# Reshaping a minibinder against a Mucilaginibacter helix-turn-helix protein

The target's only cysteine sat at one edge of the binding site, on a helix-turn-helix domain-containing protein from Mucilaginibacter. Beyond it ran a mostly helical surface of basic, small polar and hydrophobic side chains, faced by the strands and loops of a 78-residue minibinder. All structures and binding effects described here came from a prediction model, and none from a bench experiment.

Target sequence: MAIEIITKDDLEAFRKTLLNDIQALLINNRPETKEWLRCADVRKLLKVSTATVQNLRMTGKLKSHKVGGIHFYRLADVESMISGKTL

Starting binder: SDLWTEYDLNDGTSYTNRFEYDESTNTLYRELFGEYMKIPLDNFKAIIKILSDDEFIVYEPDPDDPNYILVYLYERVQ

Backbone model:
């Protein structure tokens, strides 16, 4: 079993995003969407396998942010790829 | 035909798309966003088990949880 290491900065960024999502649900009563996605989330959104998501990452078509050995993806980057936008 | 149904046996979802598996290069090709994508399975430590001309299985380590193996079944659409 591989041990994953997550920095304090990585945890803080994730915490802020989660708290903002919670606040939006409590205060504004608007539909909530995740800003940060894991491979499993991207698979469901794109309707593809794990190998496909990883291939998109490795060929540079989908930017990722590595936290403790796990790749996270911004929802905006995934949506841009679907719409044909580069970035 | 080159239509196959990809069954995710871990969550029970499935999607039909254009796929092709090239055994000689261990490469899966699939259509995504109007283009064919080349997926060399050796890059992902995937294990492929061919069951017939119309059916194969791909086993992949879960990148989000090293304790899990993800399983996909590909079945050619008749």

Each candidate was compared with the parent, the best design up to that point. Swaps always refer to binder residues.

## N43L

The binder's loop residue N43 rested against target M58. Leucine here was predicted to diminish binding. It still touched M58, but binder I39 and P63 lost packing on target N55 and Q54, so the extra hydrophobicity may have come at the cost of the surrounding fit.

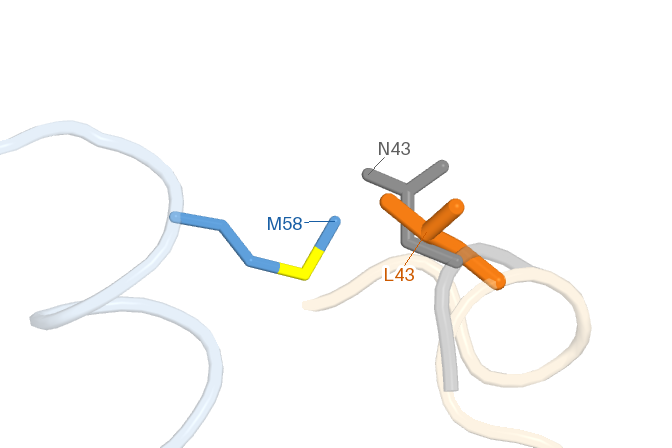
N43L beside target M58, with the old side chain gray, the new one orange and target residues blue. In every panel, a dashed line is a polar contact in that particular model; the text goes by what most predictions agree on, which may be fewer bonds.

## R30S

R30, on the binder's third strand, lay across target V48 and T52. With serine, computed binding went down. The short side chain hardly reached either residue, and binder E60 lost its hold on target A51. The position probably needed enough length to meet the target.

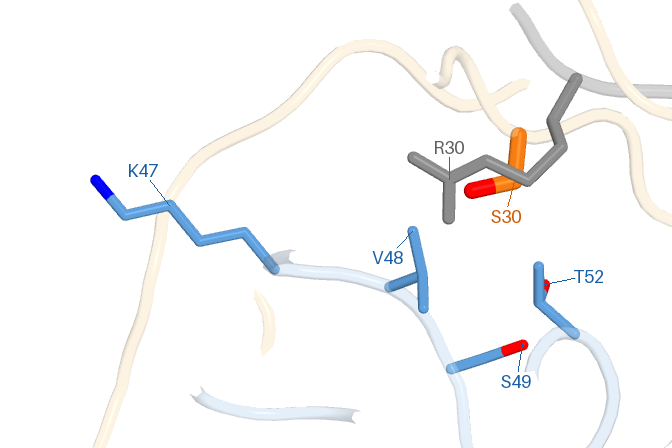
R30S with target V48 and T52.

## L70K

Binder L70, on the seventh strand, packed against target T50. Lysine was predicted to be strongly deleterious, and the model could no longer place the binder reliably. Repulsion from nearby target R43 was a plausible cause.

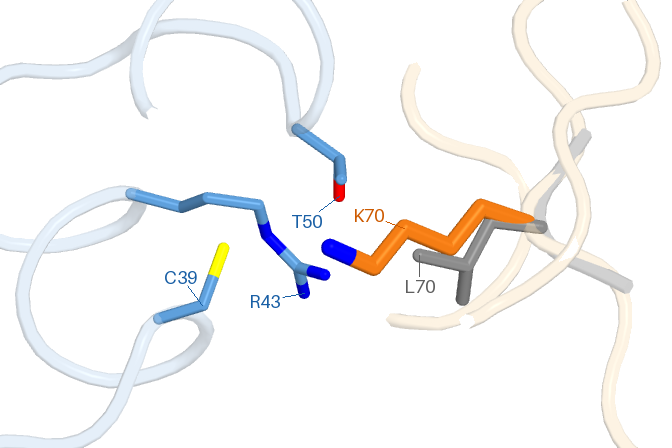
L70K, laid onto the parent's pose, with target C39, R43 and T50.

## M37Q

On the fourth strand, binder M37 touched target L56. The swap to glutamine was predicted to be neutral. A hydrogen bond to target K61 replaced the hydrophobic contact, apparently an even trade, and the parent kept its methionine.

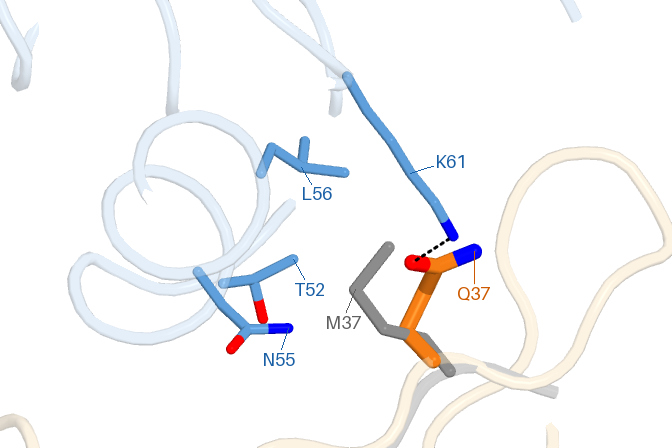
M37Q near target L56 and K61.

## E6M + R30H

Binder E6, on the first strand, only grazed target K47, V48 and S49, while R30 packed on target V48 and T52. Together these swaps were predicted to boost binding, and the candidate became the parent. M6 settled against V48 and S49, and H30 both packed on T52 and hydrogen-bonded to it. Methionine suits a valine neighbour, and histidine can pair with a threonine hydroxyl, but neither swap was tried alone, so the credit could not be divided.

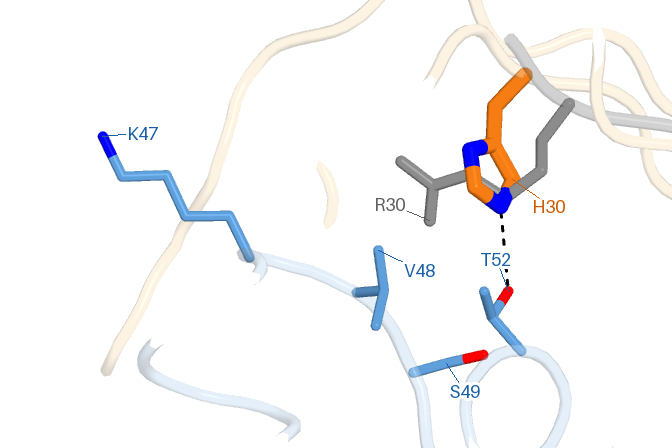
R30H with target V48, S49 and T52.

## Y15F + F33L

Binder Y15, on the second strand, leaned on target K47, and loop residue F33 covered target L46, M81 and I82. Computed binding went down for the pair. F15 retained K47 and added V48, but L33 no longer reached L46, and binder M6 shifted from target V48 and S49 to R43. Either the smaller side chain at 33 or the missing hydroxyl at 15 could have been responsible.

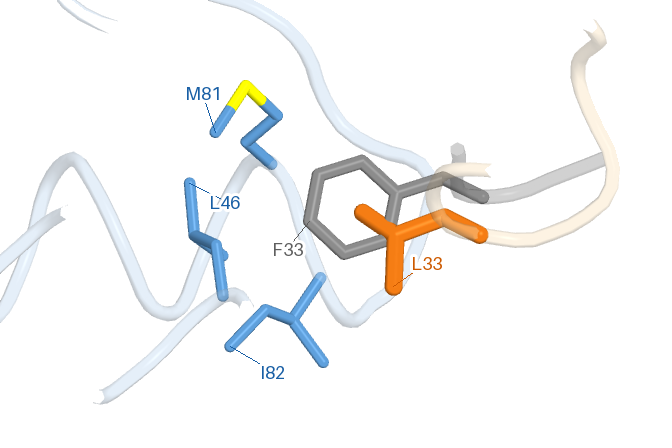
F33L against target L46, M81 and I82.

## E60R

E60, on the binder's sixth strand, packed on target A51 and hydrogen-bonded to its backbone. Arginine was predicted to diminish binding sharply, leaving no trustworthy arrangement of the complex. A carboxylate accepts hydrogen bonds from backbone NH groups, a role that the bulky, positive arginine presumably could not fill.

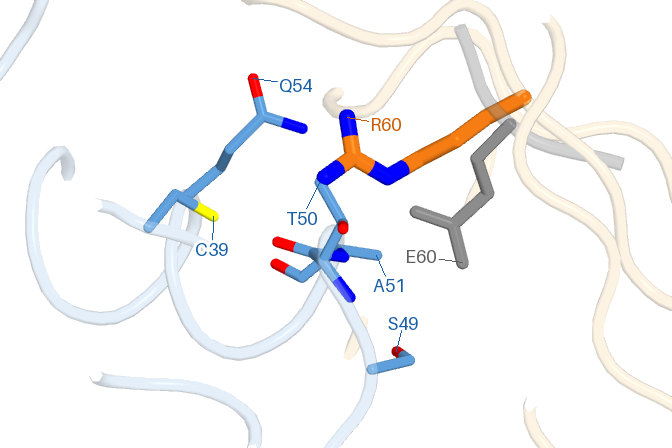
E60R, laid onto the parent's pose, with target S49, T50 and A51.

## E60Q

The same binder glutamate, bonded to the backbone of target A51, was next replaced by its amide. This was predicted to be deleterious, though less so than arginine. Q60 kept the backbone bond, packed on target T50 and A51, and hydrogen-bonded to Q54. With those contacts in place, the loss suggested that the negative charge itself mattered.

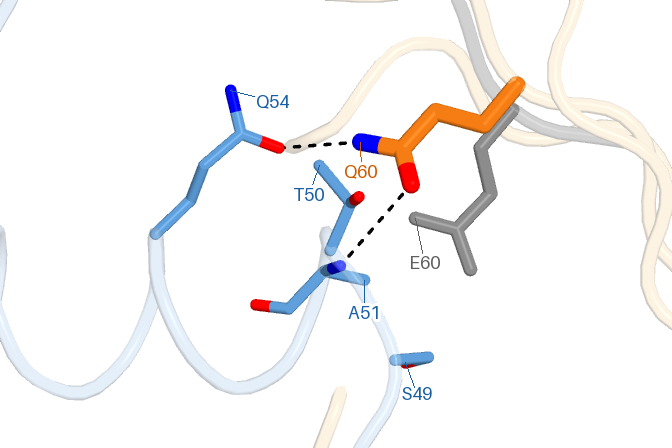
E60Q with target T50, A51 and Q54.

## F44I

Binder loop residue F44 spread over target A51, Q54, N55 and M58. Isoleucine left computed binding about level, and the parent stayed. I44 touched only A51 and Q54, so the ring's wider coverage seemed dispensable.

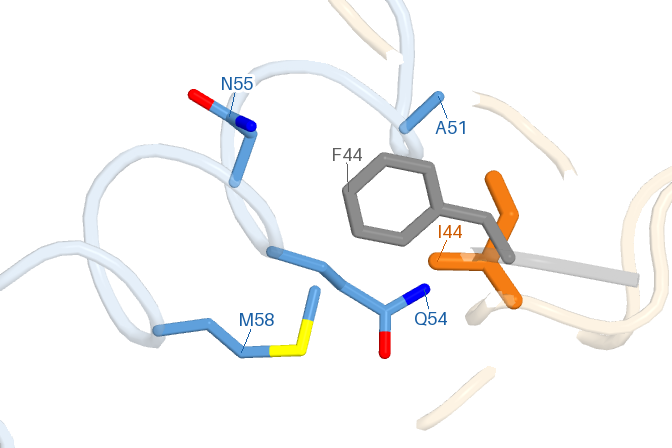
F44I facing target A51, Q54, N55 and M58.

## Y15Q

This swap removed the binder tyrosine that lay against target K47. Computed binding went down steeply, and no dependable pose emerged. An aromatic ring offers a broad face to a lysine's aliphatic stem, which flexible, polar glutamine probably could not match.

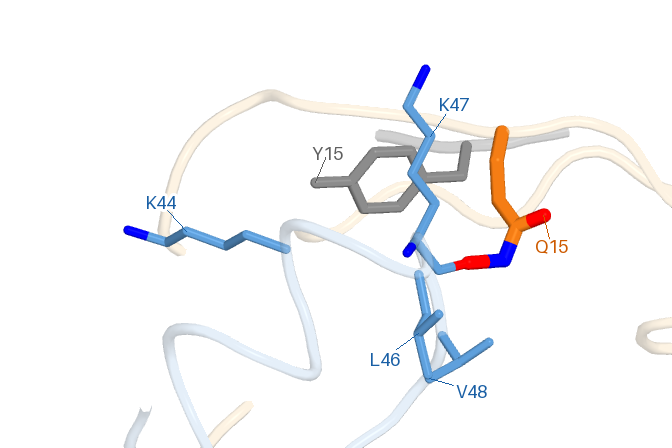
Y15Q near target K44, K47 and V48.

## L32Y + P63I

In this parent, binder L32 on the third strand barely brushed target L46, V48 and L56, while loop residue P63 packed on target T50 and Q54. The combination was predicted to be highly deleterious, with the binder's placement uncertain. A hydroxyl among hydrophobic residues or a loop deprived of proline's rigidity might have explained it, but the effects were not separated.

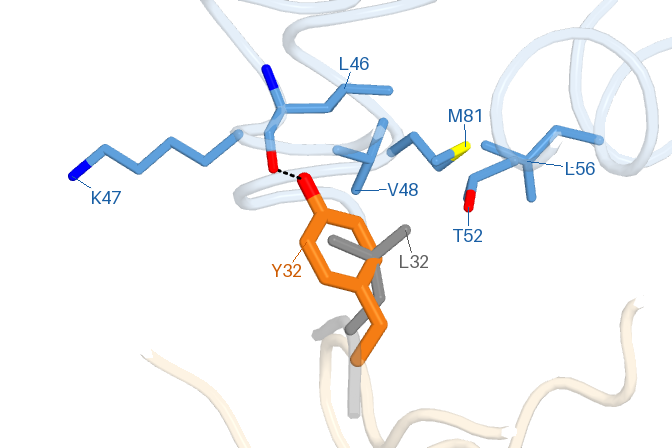
L32Y among target L46, V48 and L56.

## D11Y

Binder D11 sat in a loop, scarcely in contact with target R43 and K44. Tyrosine was predicted to diminish binding. Its ring did pack on K44, but that probably failed to make up for removing a negative charge beside basic residues.

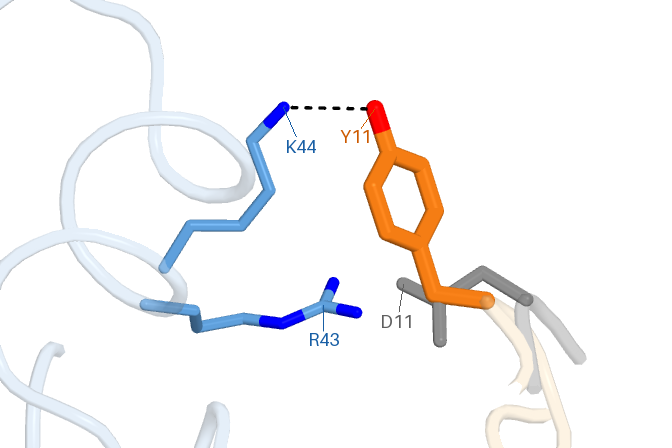
D11Y beside target R43 and K44.

## F44L

Binder F44, still covering target A51, Q54, N55 and M58, was changed to leucine. The swap was predicted to be neutral and was not kept. L44 held on to A51 and M58. As with isoleucine, a medium-sized hydrophobic side chain appeared sufficient.

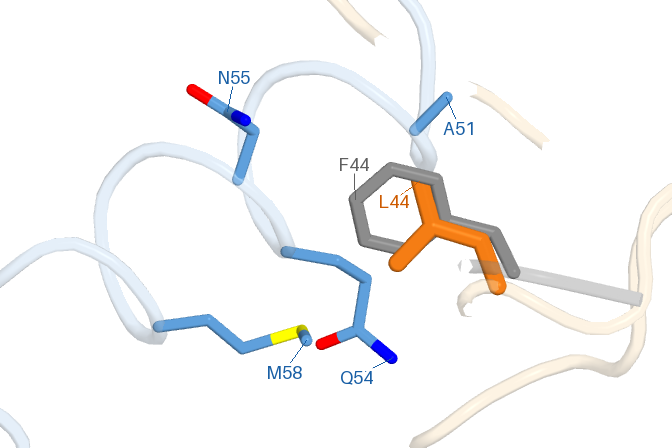
F44L with target A51, Q54, N55 and M58.

## L70D

Binder L70, packed on target T50, was replaced with aspartate. Computed binding went up, and this candidate became the parent. D70 formed a salt bridge with target R43 and a hydrogen bond to T50. Elsewhere, binder E60 gained a bond to the T50 backbone, while binder D64 gave up its salt bridge with target R38 and bonded to the H71 backbone. Set beside the lysine result, this pointed to a preference for negative charge near R43.

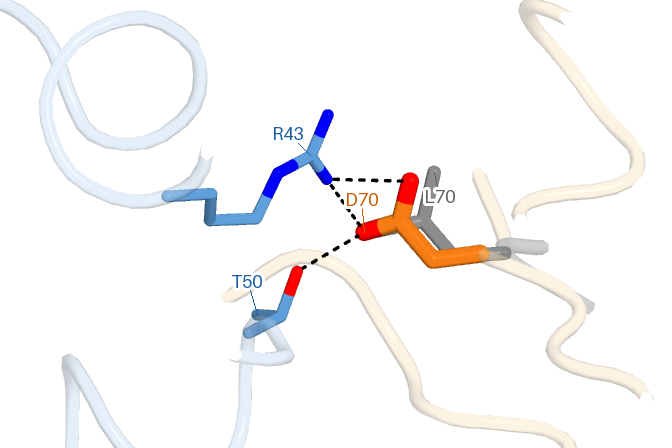
L70D with target R43 and T50.

## Y72Q

Y72, on the binder's seventh strand, packed on target S49 and hydrogen-bonded to R43 and to both the side chain and backbone of T50. Glutamine was predicted to diminish binding greatly. Of those contacts, Q72 kept only the bond to the T50 side chain, and binder M6 and E60 also lost touch with target S49. Tyrosine's combination of a ring and a far-reaching hydroxyl likely organized this part of the interface.

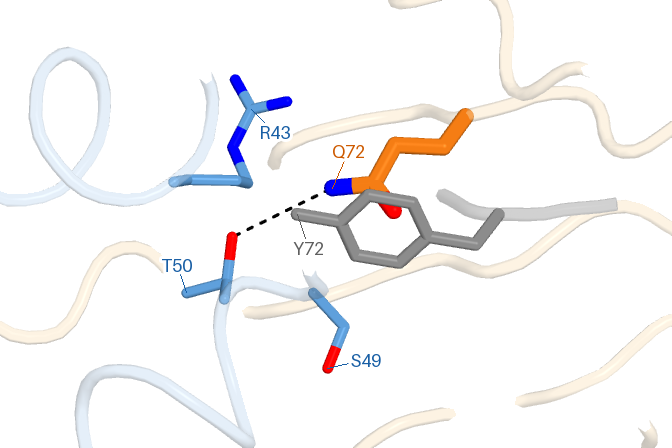
Y72Q with target R43, S49 and T50.

## D8N

Binder D8, on the first strand, made a salt bridge with target R43. Asparagine was predicted to be beneficial, and the swap was carried forward. N8 itself made little contact with R43, but binder D11 took up a salt bridge with that arginine, and binder Y72 gained packing on target T50. With D70 already present, removing a carboxylate may have eased crowding of negative charge around R43.

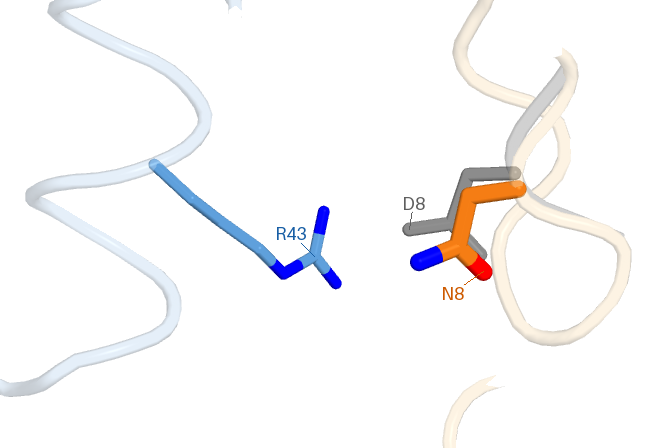
D8N beside target R43.

## L32F

Binder L32 now packed on target V48 and L56. Computed binding hardly moved with phenylalanine, so leucine stayed. F32 also reached target L46, but binder H30 and I39 lost packing on target V48 and A51, perhaps cancelling the gain. A ring could evidently fit here, so aromatic bulk alone was unlikely to explain the L32Y + P63I result.

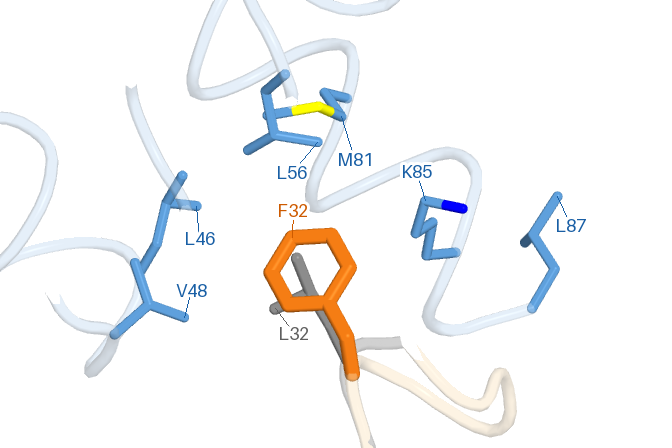
L32F among target L46, V48 and L56.

## D64W

In this parent, binder loop residue D64 formed a salt bridge with target R38, packed on I70, and hydrogen-bonded to the side chain and backbone of H71. Tryptophan was predicted to be severely deleterious, and the model found no convincing binding mode. The large, uncharged ring could not make the salt bridge and probably crowded the loop.

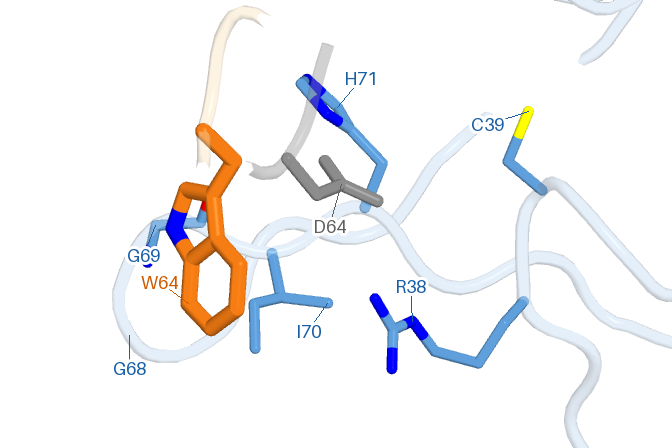
D64W, laid onto the parent's pose, with target R38, I70 and H71.

## F33Y + I39L

Binder F33 contacted target L46, M81 and I82, and binder I39, on the fourth strand, contacted target A51, T52 and N55. The pair was predicted to be neutral and was not adopted. Y33 lost M81 and L39 lost A51, but their other contacts survived, suggesting some tolerance for similar side chains.

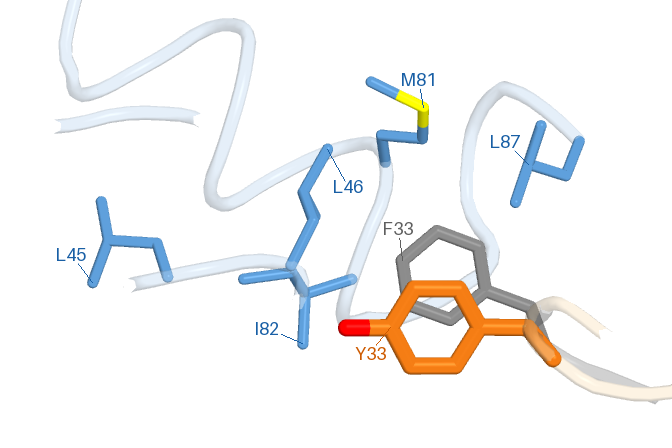
F33Y with target L46, M81 and I82.

## The resulting design

The best design was the D8N candidate, carrying E6M + D8N + R30H + L70D. Its computed binding was far above that of the starting binder, and its interface was predicted with confidence.

Final binder: SDLWTMYNLNDGTSYTNRFEYDESTNTLYHELFGEYMKIPLDNFKAIIKILSDDEFIVYEPDPDDPNYIDVYLYERVQ

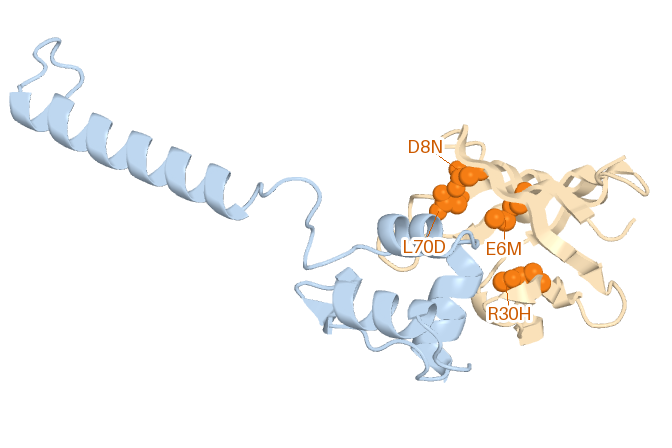
The final complex, with the target pale blue, the binder pale orange and the side chains changed from the start as orange spheres.

## What this target wants from a binder

The predictions favored acidic side chains in particular places: binder D70 against target R43 and T50, D11 beside target R43 and K44, E60 at target S49 and the backbone of T50 and A51, and D64 at target R38 and H71. More charge was not always preferred, since neutral asparagine did better at binder position 8 once D70 was present.

They also favored tyrosines at binder position 72, over target S49 and T50, and at position 15, against target K47. Binder M6 and H30 were beneficial as a pair around target V48, S49 and T52. Hydrophobic binder residues L32, F33, I39 and F44 completed the interface, with latitude for phenylalanine at 32 and isoleucine or leucine at 44. Position 37 accepted methionine or glutamine.

The changes most disfavored by the predictions were positive charge at binder position 60 or 70, glutamine in place of either tyrosine, tryptophan at 64, and L32Y together with P63I. Smaller predicted penalties argued against serine at 30, leucine at 43, tyrosine at 11, glutamine at 60, and Y15F together with F33L.